# Designing a minibinder against a bacterial pentapeptide repeat-containing protein

The target is a bacterial pentapeptide repeat-containing protein.

Target sequence: MLWGFLGLAMMVPGLLNAADPDDYLKLKETGVCRRCNLERVDLQGAQLKGVNLGGANLRNADLTLTNLESANLGGADLRGAKLDRAFMNEAILCNTIMPDGHIEYSGCLLPTLKQLLNAFEQR

Starting binder sequence: NSEDEEGIQEVEVTSDPFILEKDGDLHEVVFTVNVILDKKAKEVEVELLSIESDNEEIKKGMAKVTEEIIKKPLEKHFFN

In silico complex, binder last:
Amino acid sequence: MLWGFLGLAMMVPGLLNAADPDDYLKLKETGVCRRCNLERVDLQGAQLKGVNLGGANLRNADLTLTNLESANLGGADLRGAKLDRAFMNEAILCNTIMPDGHIEYSGCLLPTLKQLLNAFEQR
Amino acid sequence: NSEDEEGIQEVEVTSDPFILEKDGDLHEVVFTVNVILDKKAKEVEVELLSIESDNEEIKKGMAKVTEEIIKKPLEKHFFN
Repeated sequence: MLWGFLGLAMMVPGLLNAADPDDYLKLKETGVCRRCNLERVDLQGAQLKGVNLGGANLRNADLTLTNLESANLGGADLRGAKLDRAFMNEAILCNTIMPDGHIEYSGCLLPTLKQLLNAFEQR
Repeated sequence: NSEDEEGIQEVEVTSDPFILEKDGDLHEVVFTVNVILDKKAKEVEVELLSIESDNEEIKKGMAKVTEEIIKKPLEKHFFN
């Protein structure tokens, strides 16, 4: 018996773009998805606080309204990604290619800032 | 190092090494900064002492931002 849903499955949006479905599930289930292929993934409104996306391919991903607070985006590629109203406070943006193609290094120092704060507050 | 005068603290920090991937290659980066916190004058002084990496683009990019990115958040934390 042939599966009668093949035509409908070909029309379903979402994970059928360039994103790897196993990588999407890994992110969803573990919060760790280093060097994953999440190109064109739809993560609108997702709760990704503190997740590890280091080195991930997020080209053209939809991250609109996504909570990326404290997420690790070090080395990630966000070219063409939508970040409208994403929460990125304390996100690690170290060697991160931003949507417009510039490379952000500011987050490389966030662990160092925490070390300094601890050192000064213990005095 | 340690507090030398009333309200002045000085700390030298070497980052933990971390590895960045750039253009398919892995590059280890370590940086060392010296930071002086003067609570009486409400000032932070930051000096980048070194950046160790075999990638000059990484060194150049980090050298441009390191002092400012450390100074401003510390000023805000302690004085704002």

All structures and binding effects described here are computed estimates, and confirming them would take experiments.

## The hydrophobic face and its margins

The first round makes two substitutions in the binder, F18Y and L74V. Phe18 rests on the target's Cys94 and Cys108, and Leu74 on its Leu117. The pair is predicted to weaken binding, and no reliable complex emerges. An added hydroxyl may suit the cysteine patch poorly, or valine may fall short of the leucine.

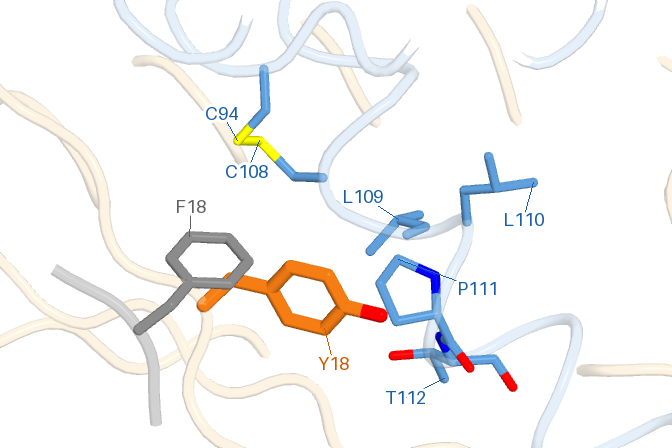
F18Y near target Cys94 and Cys108, with the old side chain in gray, the new one in orange and target residues in blue. Only one of the repeated predictions is pictured each time, with dashes for its possible hydrogen bonds; the text counts only contacts that most of the models share.

Round 2 returns to the starting design with V11L and L74T. Val11, on the binder's first strand, meets target Leu116, Ala119 and Phe120, while Leu74 covers Leu117. Predicted affinity decreases, and the binder's placement is uncertain. Threonine is shorter and more polar than leucine, a plausible handicap on a hydrophobic surface, though Leu11 may also contribute.

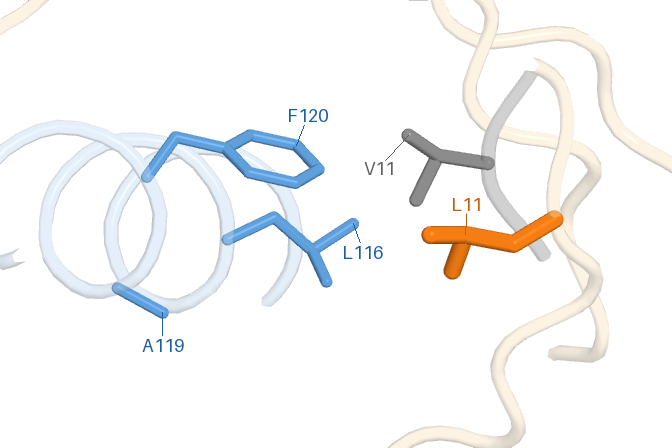
V11L beside target Leu116, Ala119 and Phe120.

S2Y and E57Y follow in round 3. The binder's Ser2 has no lasting contact with the target, and Glu57 only grazes target Tyr105. The variant is a poorer predicted binder, with no dependable docking arrangement. Such sparse original contacts do not explain the result.

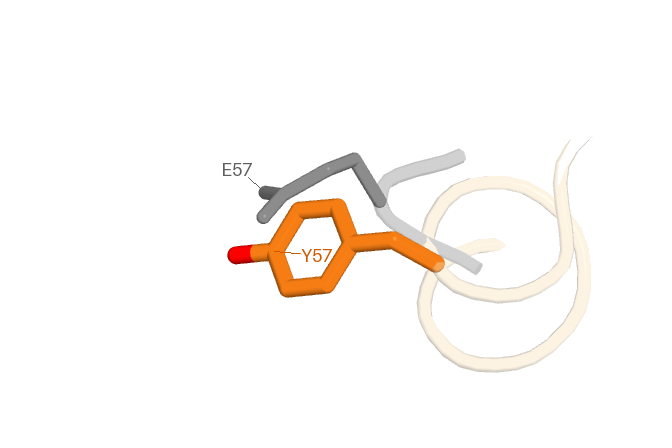
E57Y, with no target residue close enough to be drawn.

Round 4 combines V11I with T66L, replacing the valine that touches target Leu116, Ala119 and Phe120 and a helical threonine lying against target Leu109. Predicted affinity is essentially unchanged, so the parent sequence stays. Ile11 trades Leu116 for Arg123, and Leu66 only brushes Leu109. Larger hydrophobic side chains do not necessarily pack more closely.

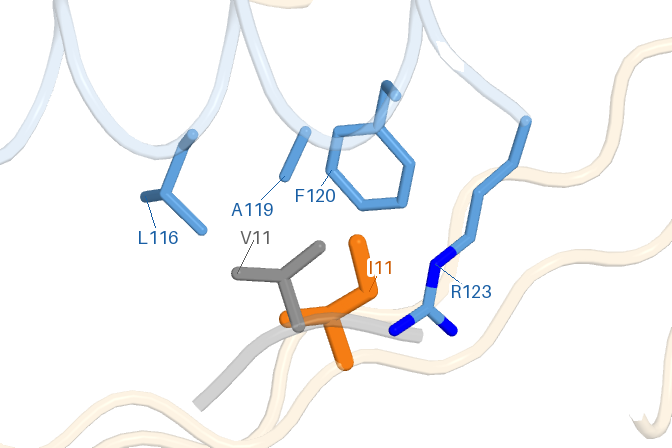
V11I among target Leu116, Ala119, Phe120 and Arg123.

In round 5 the substitutions are V35F, L74W and F78L. The original residues share one target patch: Val35 contacts Leu116 and Phe120, Leu74 contacts Leu117, and Phe78 spans Leu117 and Phe120. The result is a predicted loss, without a well-defined complex. Two new aromatic rings may crowd the patch, while removing a third could leave a gap.

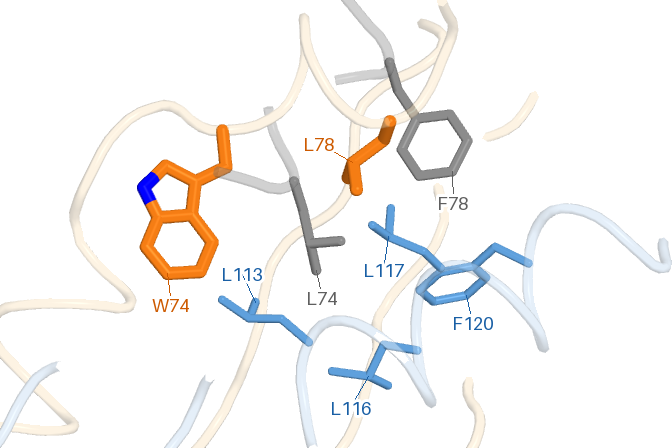
L74W and F78L facing target Leu113, Leu116, Leu117 and Phe120.

Round 6 tests Q9L, V11I and L20K. The binder's Gln9 lies against target Phe120 and hydrogen-bonds to its backbone, Val11 sits on the same patch, and Leu20 touches target Cys94 and Asn95. This variant is predicted to bind more weakly and cannot be placed with confidence. Leucine cannot form glutamine's side-chain hydrogen bond, and lysine may be repelled by the target's Arg34 and Arg35.

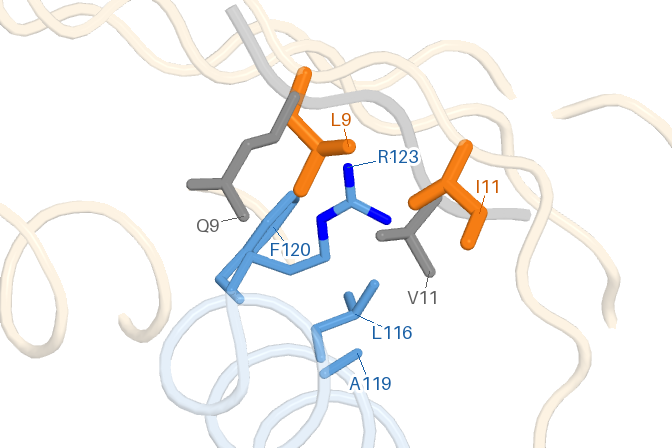
V11I and Q9L near target Leu116, Ala119, Phe120 and Arg123.

L37F, I70E and L74Y make up round 7. Leu37 contacts target Phe120, Ile70 lies across target Leu109 and Leu113, and Leu74 meets target Leu117. Predicted affinity decreases, and the binding geometry is unresolved. Placing a carboxylate among leucines is probably costly, although the two bulkier rings could also interfere.

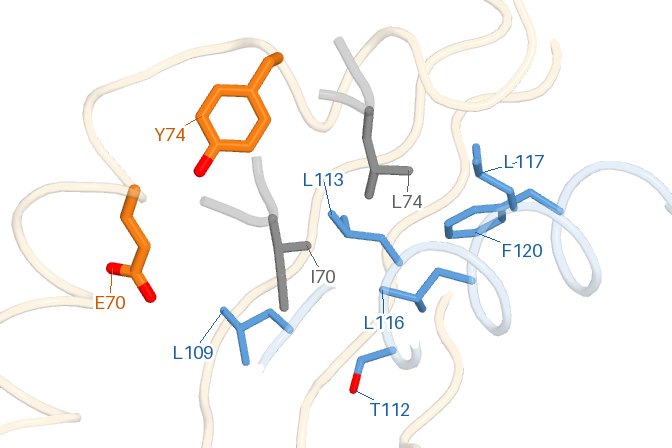
L74Y and I70E opposite target Leu109, Leu113, Leu116 and Leu117.

## The arginine loop and the helical surface

Round 8 introduces E21D, K22G and P73A. The binder's Glu21 forms a salt bridge with target Arg35 and a backbone hydrogen bond to Asn95. Lys22 skims that same asparagine, and Pro73, within a binder helix, touches target Leu113. Together the substitutions are predicted to strengthen binding greatly, and the variant becomes the parent sequence.

Asp21 now pairs with target Arg34, Gly22 lightly touches Gly75, and Ala73 keeps the Leu113 contact. Alanine restores a backbone hydrogen-bond donor that proline lacks, which may steady the helix, while glycine may let the binder's loop settle differently. No single substitution can take the credit.

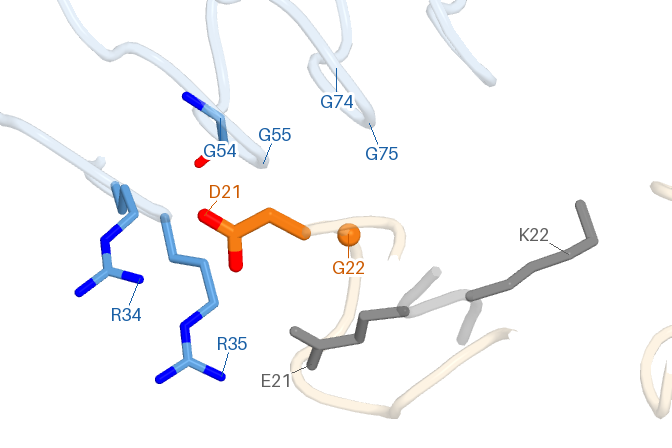
E21D and K22G near target Arg34, Arg35 and Gly75.

Round 9 applies V11I and I70V to this new parent sequence. Val11 still contacts target Leu116, Ala119 and Phe120, and Ile70 now rests on target Leu113 and Leu116. A large predicted loss follows, with no trustworthy model of the complex. Since Ile11 was tolerated in round 4, suspicion falls on shortening residue 70, perhaps compounded by both changes bordering Leu116.

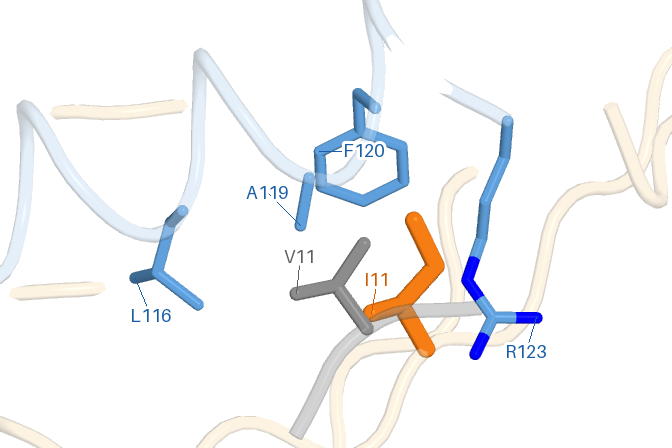
V11I alongside target Leu116, Ala119, Phe120 and Arg123.

Round 10 brings L20V, D21H and F31M. Leu20 touches target Asn95, Asp21 pairs with target Arg34, and Phe31 covers target Leu109 and Thr112. Predicted binding stays about level, and the parent sequence is retained.

Val20 reaches both Cys94 and Asn95, and Met31 keeps phenylalanine's partners. His21 gives up the salt bridge but lies against the target's Gly54, Gly55, Gly74 and Gly75, with a backbone hydrogen bond to Asn95. Binder Asp16 and Val33 also pick up target Gln115 and Leu116, respectively. These additions may offset the missing charge pair.

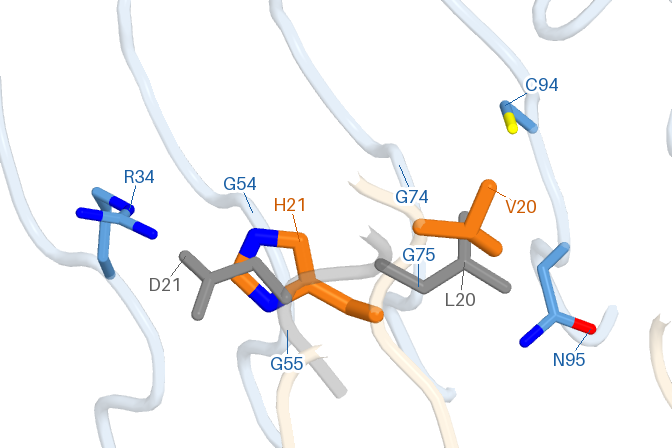
D21H and L20V by target Arg34, Gly54, Gly55, Gly74, Gly75, Cys94 and Asn95.

Next, round 11 tries Q9E, D21W and M62F. Gln9 hydrogen-bonds to the backbone of target Phe120, Asp21 engages target Arg34, and Met62 contacts target Tyr105 and Cys108. The combination is a poorer predicted binder.

Glu9 gains a salt bridge with Arg123 but loses the hydrogen bond. Trp21 exchanges its predecessor's salt bridge for contacts with Arg35, Gly75 and Asn95, and Phe62 additionally reaches Leu109. The new contacts apparently fail to repay the polar interactions surrendered.

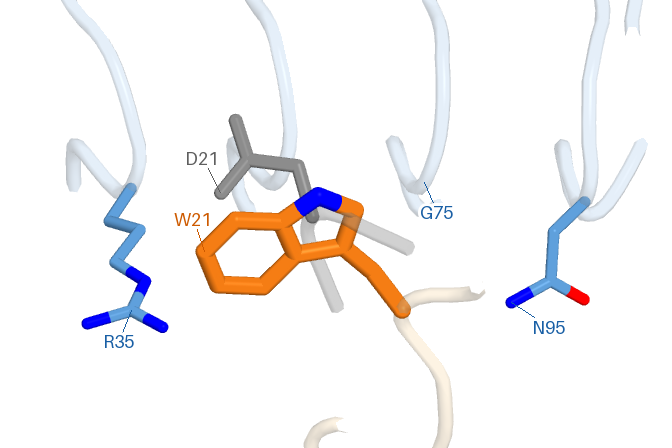
D21W next to target Arg35, Gly75 and Asn95.

Round 12 pairs I70E with F78Y. Ile70 sits against target Leu113 and Leu116, and Phe78 against target Leu117 and Phe120. Predicted affinity decreases, and the binder shifts on the target.

Glu70 hydrogen-bonds to the backbone of Gly107 and Leu109, while Tyr78 contacts Leu117 and Glu121. The binder's Gln9 and Val11 lose their packing against Phe120, although its Ile8 moves in. One reading is that satisfying the carboxylate pulls the hydrophobic face out of register.

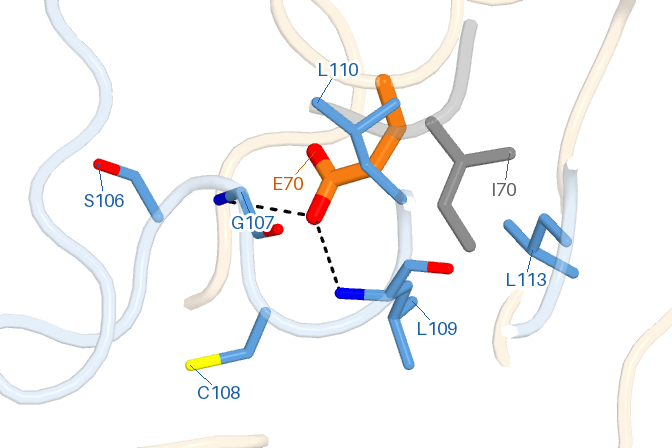
I70E near target Gly107, Leu109, Leu110 and Leu113.

Q9E, G22S and F78Q constitute round 13. Gln9 and Phe78 both contact target Phe120, the latter also Leu117, and Gly22 just reaches target Gly75. The variant is predicted to bind much more weakly, and its position is uncertain. Losing a hydrogen-bond donor and an aromatic ring around Phe120 may be responsible, and serine could also restrict the binder's loop.

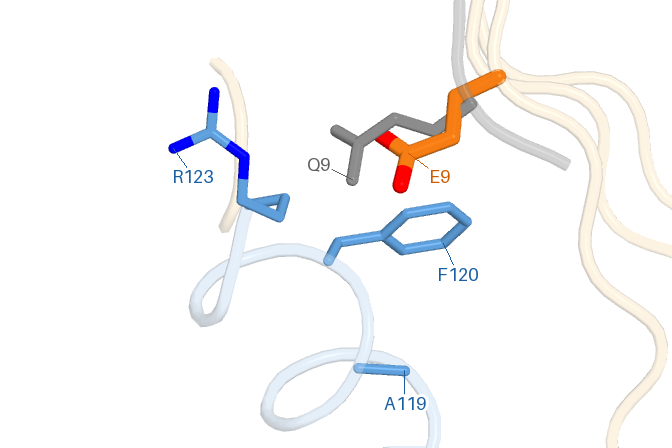
Q9E beside target Ala119, Phe120 and Arg123.

## The second strand and the central sheet

Round 14 makes L20E, E57D and I70V. Leu20 contacts target Asn95, Glu57 grazes target Tyr105, and Ile70 meets target Leu113 and Leu116. These substitutions are predicted to weaken binding.

Glu20 forms a salt bridge with Arg34, touches Gly54 and Gly74, and makes a backbone hydrogen bond to Asn95. Asp57 remains peripheral, and Val70 makes only glancing contact with Leu109 and Leu116. Looser packing at position 70 may outweigh the new polar contacts, consistent with round 9.

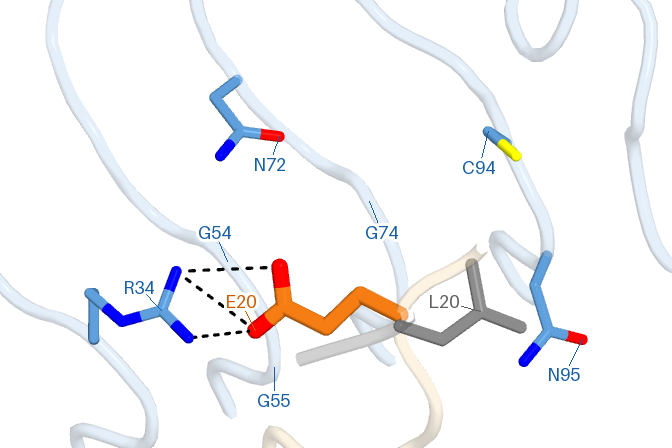
L20E among target Arg34, Gly54, Gly74 and Asn95.

In round 15, V35W, K39L and M62E replace a valine on target Leu116 and Phe120, a lysine at the fringe of Phe120, and a methionine on target Tyr105 and Cys108. Predicted affinity decreases sharply, leaving no credible bound arrangement. Tryptophan may be too large for the valine's space, and glutamate is an unlikely match for methionine's largely nonpolar partners.

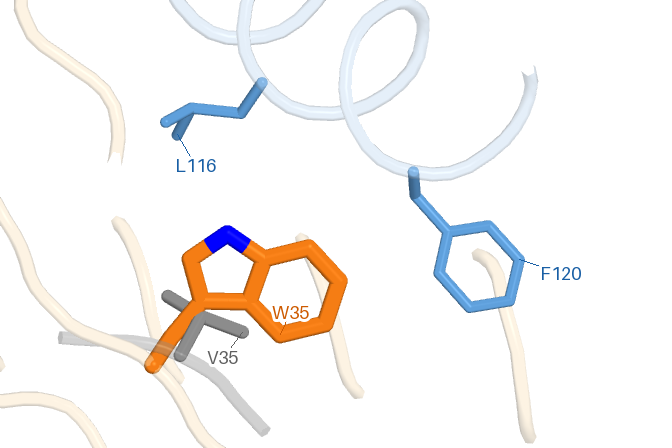
V35W against target Leu116 and Phe120.

Round 16 combines V11I and L20E. In the parent sequence, Val11 touches target Leu116, Ala119 and Phe120, and Leu20 touches target Asn95. This is a predicted gain, and both substitutions are carried forward.

Ile11 contacts Ala119 and Phe120. Glu20 again pairs with Arg34, lies against Gly54 and bonds through its backbone to Asn95, this time with Ile70 and Glu57 intact. Charge complementarity is the likelier source of the gain, since Ile11 brought no evident benefit earlier, but neither change is tested alone.

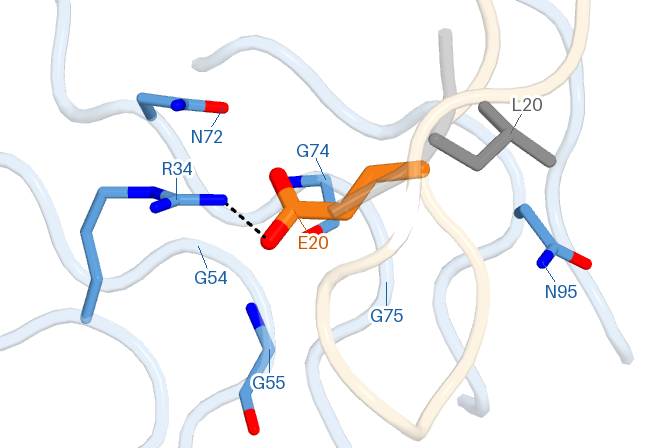
L20E facing target Arg34, Gly54 and Asn95.

E20S and V35F follow in round 17. Glu20 engages target Arg34, Gly54 and Asn95, while Val35 contacts target Leu116 and Phe120. The variant is a far poorer predicted binder, with no convincing docked structure. Serine cannot make the salt bridge, and an aromatic residue at position 35 once more accompanies a loss, suggesting limited room there.

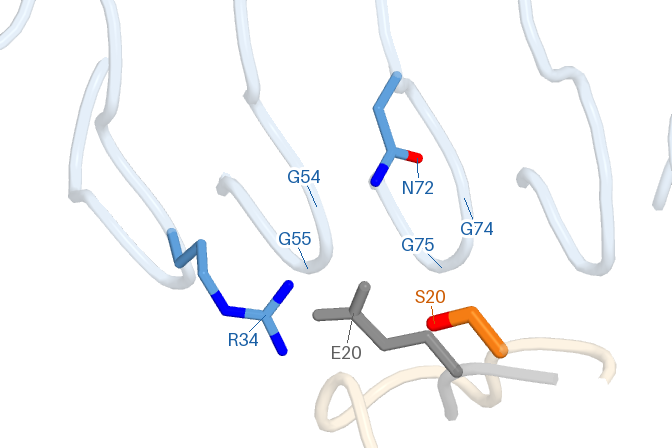
E20S near target Arg34, Gly54 and Gly55.

Round 18 introduces D23K, L26E and F31H. The binder's Asp23 makes a backbone hydrogen bond to target Arg35, Leu26 has no persistent target contact, and Phe31 covers target Leu109 and Thr112. Predicted affinity increases, making this variant the parent sequence.

Lys23 has no regular partner, but Glu26 adds another salt bridge to Arg34. His31 stays against Leu109 and hydrogen-bonds to Thr112, so its polar ring seems suited to this mixed surface. Binder Thr14 also gains a backbone hydrogen bond to target Gln115, and Leu74 reaches target Leu113. Any of these contacts may contribute.

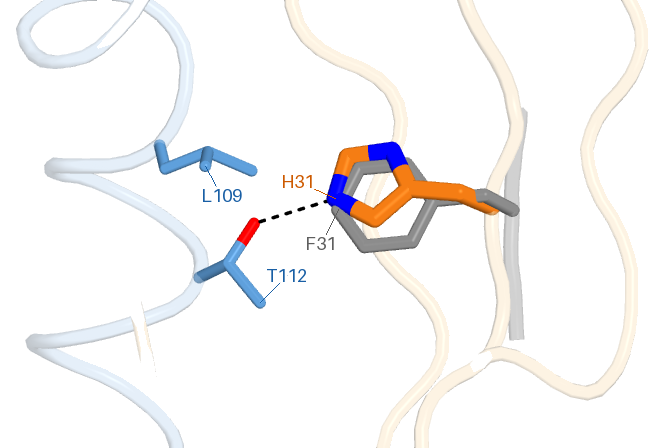
F31H beside target Leu109 and Thr112.

Round 19 tests E20A and F78A. Glu20 contacts target Arg34, Gly54, Gly55 and Asn95, and Phe78 rests on target Leu117 and Phe120. The pair is predicted to weaken binding and is not kept.

Ala20 retains only the backbone hydrogen bond to Asn95, and Ala78 loses steady contact with the target. Binder His77 also loses its hydrogen bond to target Glu121. Trimming both side chains probably weakens two separate anchors.

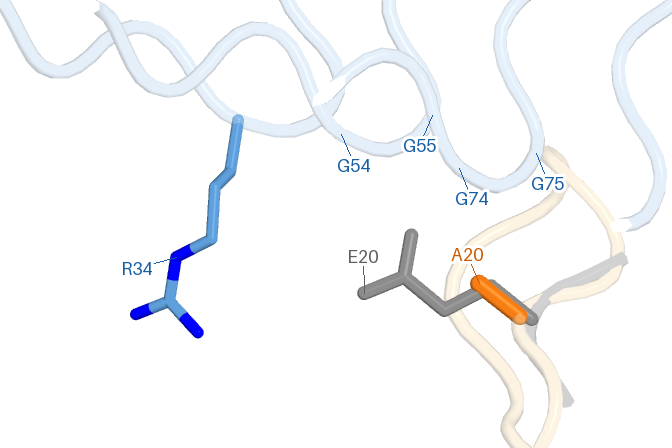
E20A near target Arg34, Gly54 and Gly55.

## The whole interface

The best design is the variant from round 18, which carries V11I, L20E, E21D, K22G, D23K, L26E, F31H and P73A. It is predicted to bind much more tightly than the starting design, and its interface is modelled with confidence.

Final binder sequence: NSEDEEGIQEIEVTSDPFIEDGKGDEHEVVHTVNVILDKKAKEVEVELLSIESDNEEIKKGMAKVTEEIIKKALEKHFFN

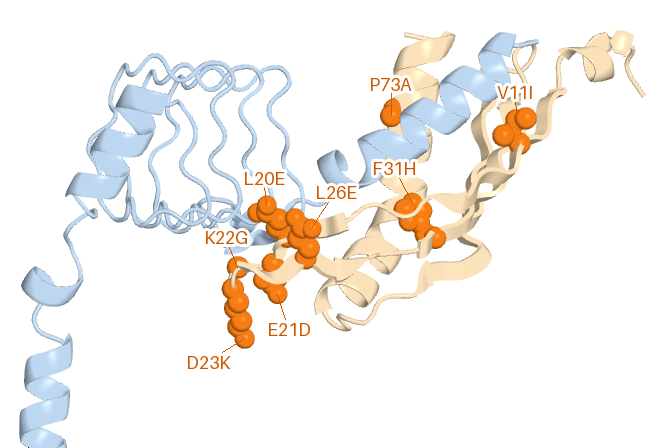
The final complex, with the target in pale blue, the binder in pale orange and side chains that differ from the start as orange spheres.

The predictions favor a closely fitted hydrophobic surface against the target's Leu109, Leu113, Leu116, Leu117 and Phe120. The binder supplies it through Ile11, Val35, Leu37, Ile70, Leu74 and Phe78, with helix-friendly Ala73 alongside and Met62 covering target Tyr105 and Cys108.

Around that surface, they favor acidic side chains at binder positions 20 and 26 for target Arg34, together with the loop containing Asp21 and Gly22. Hydrogen bonds complete the fit, from binder Gln9 to the Phe120 backbone, His31 to Thr112 and His77 to Glu121.

The changes to avoid, judging by the predictions, are aromatic bulk at binder position 35, shortening or charging Ile70, and replacing Gln9, Leu74 or Phe78. Because every round changes several residues, these preferences remain inferences from combinations.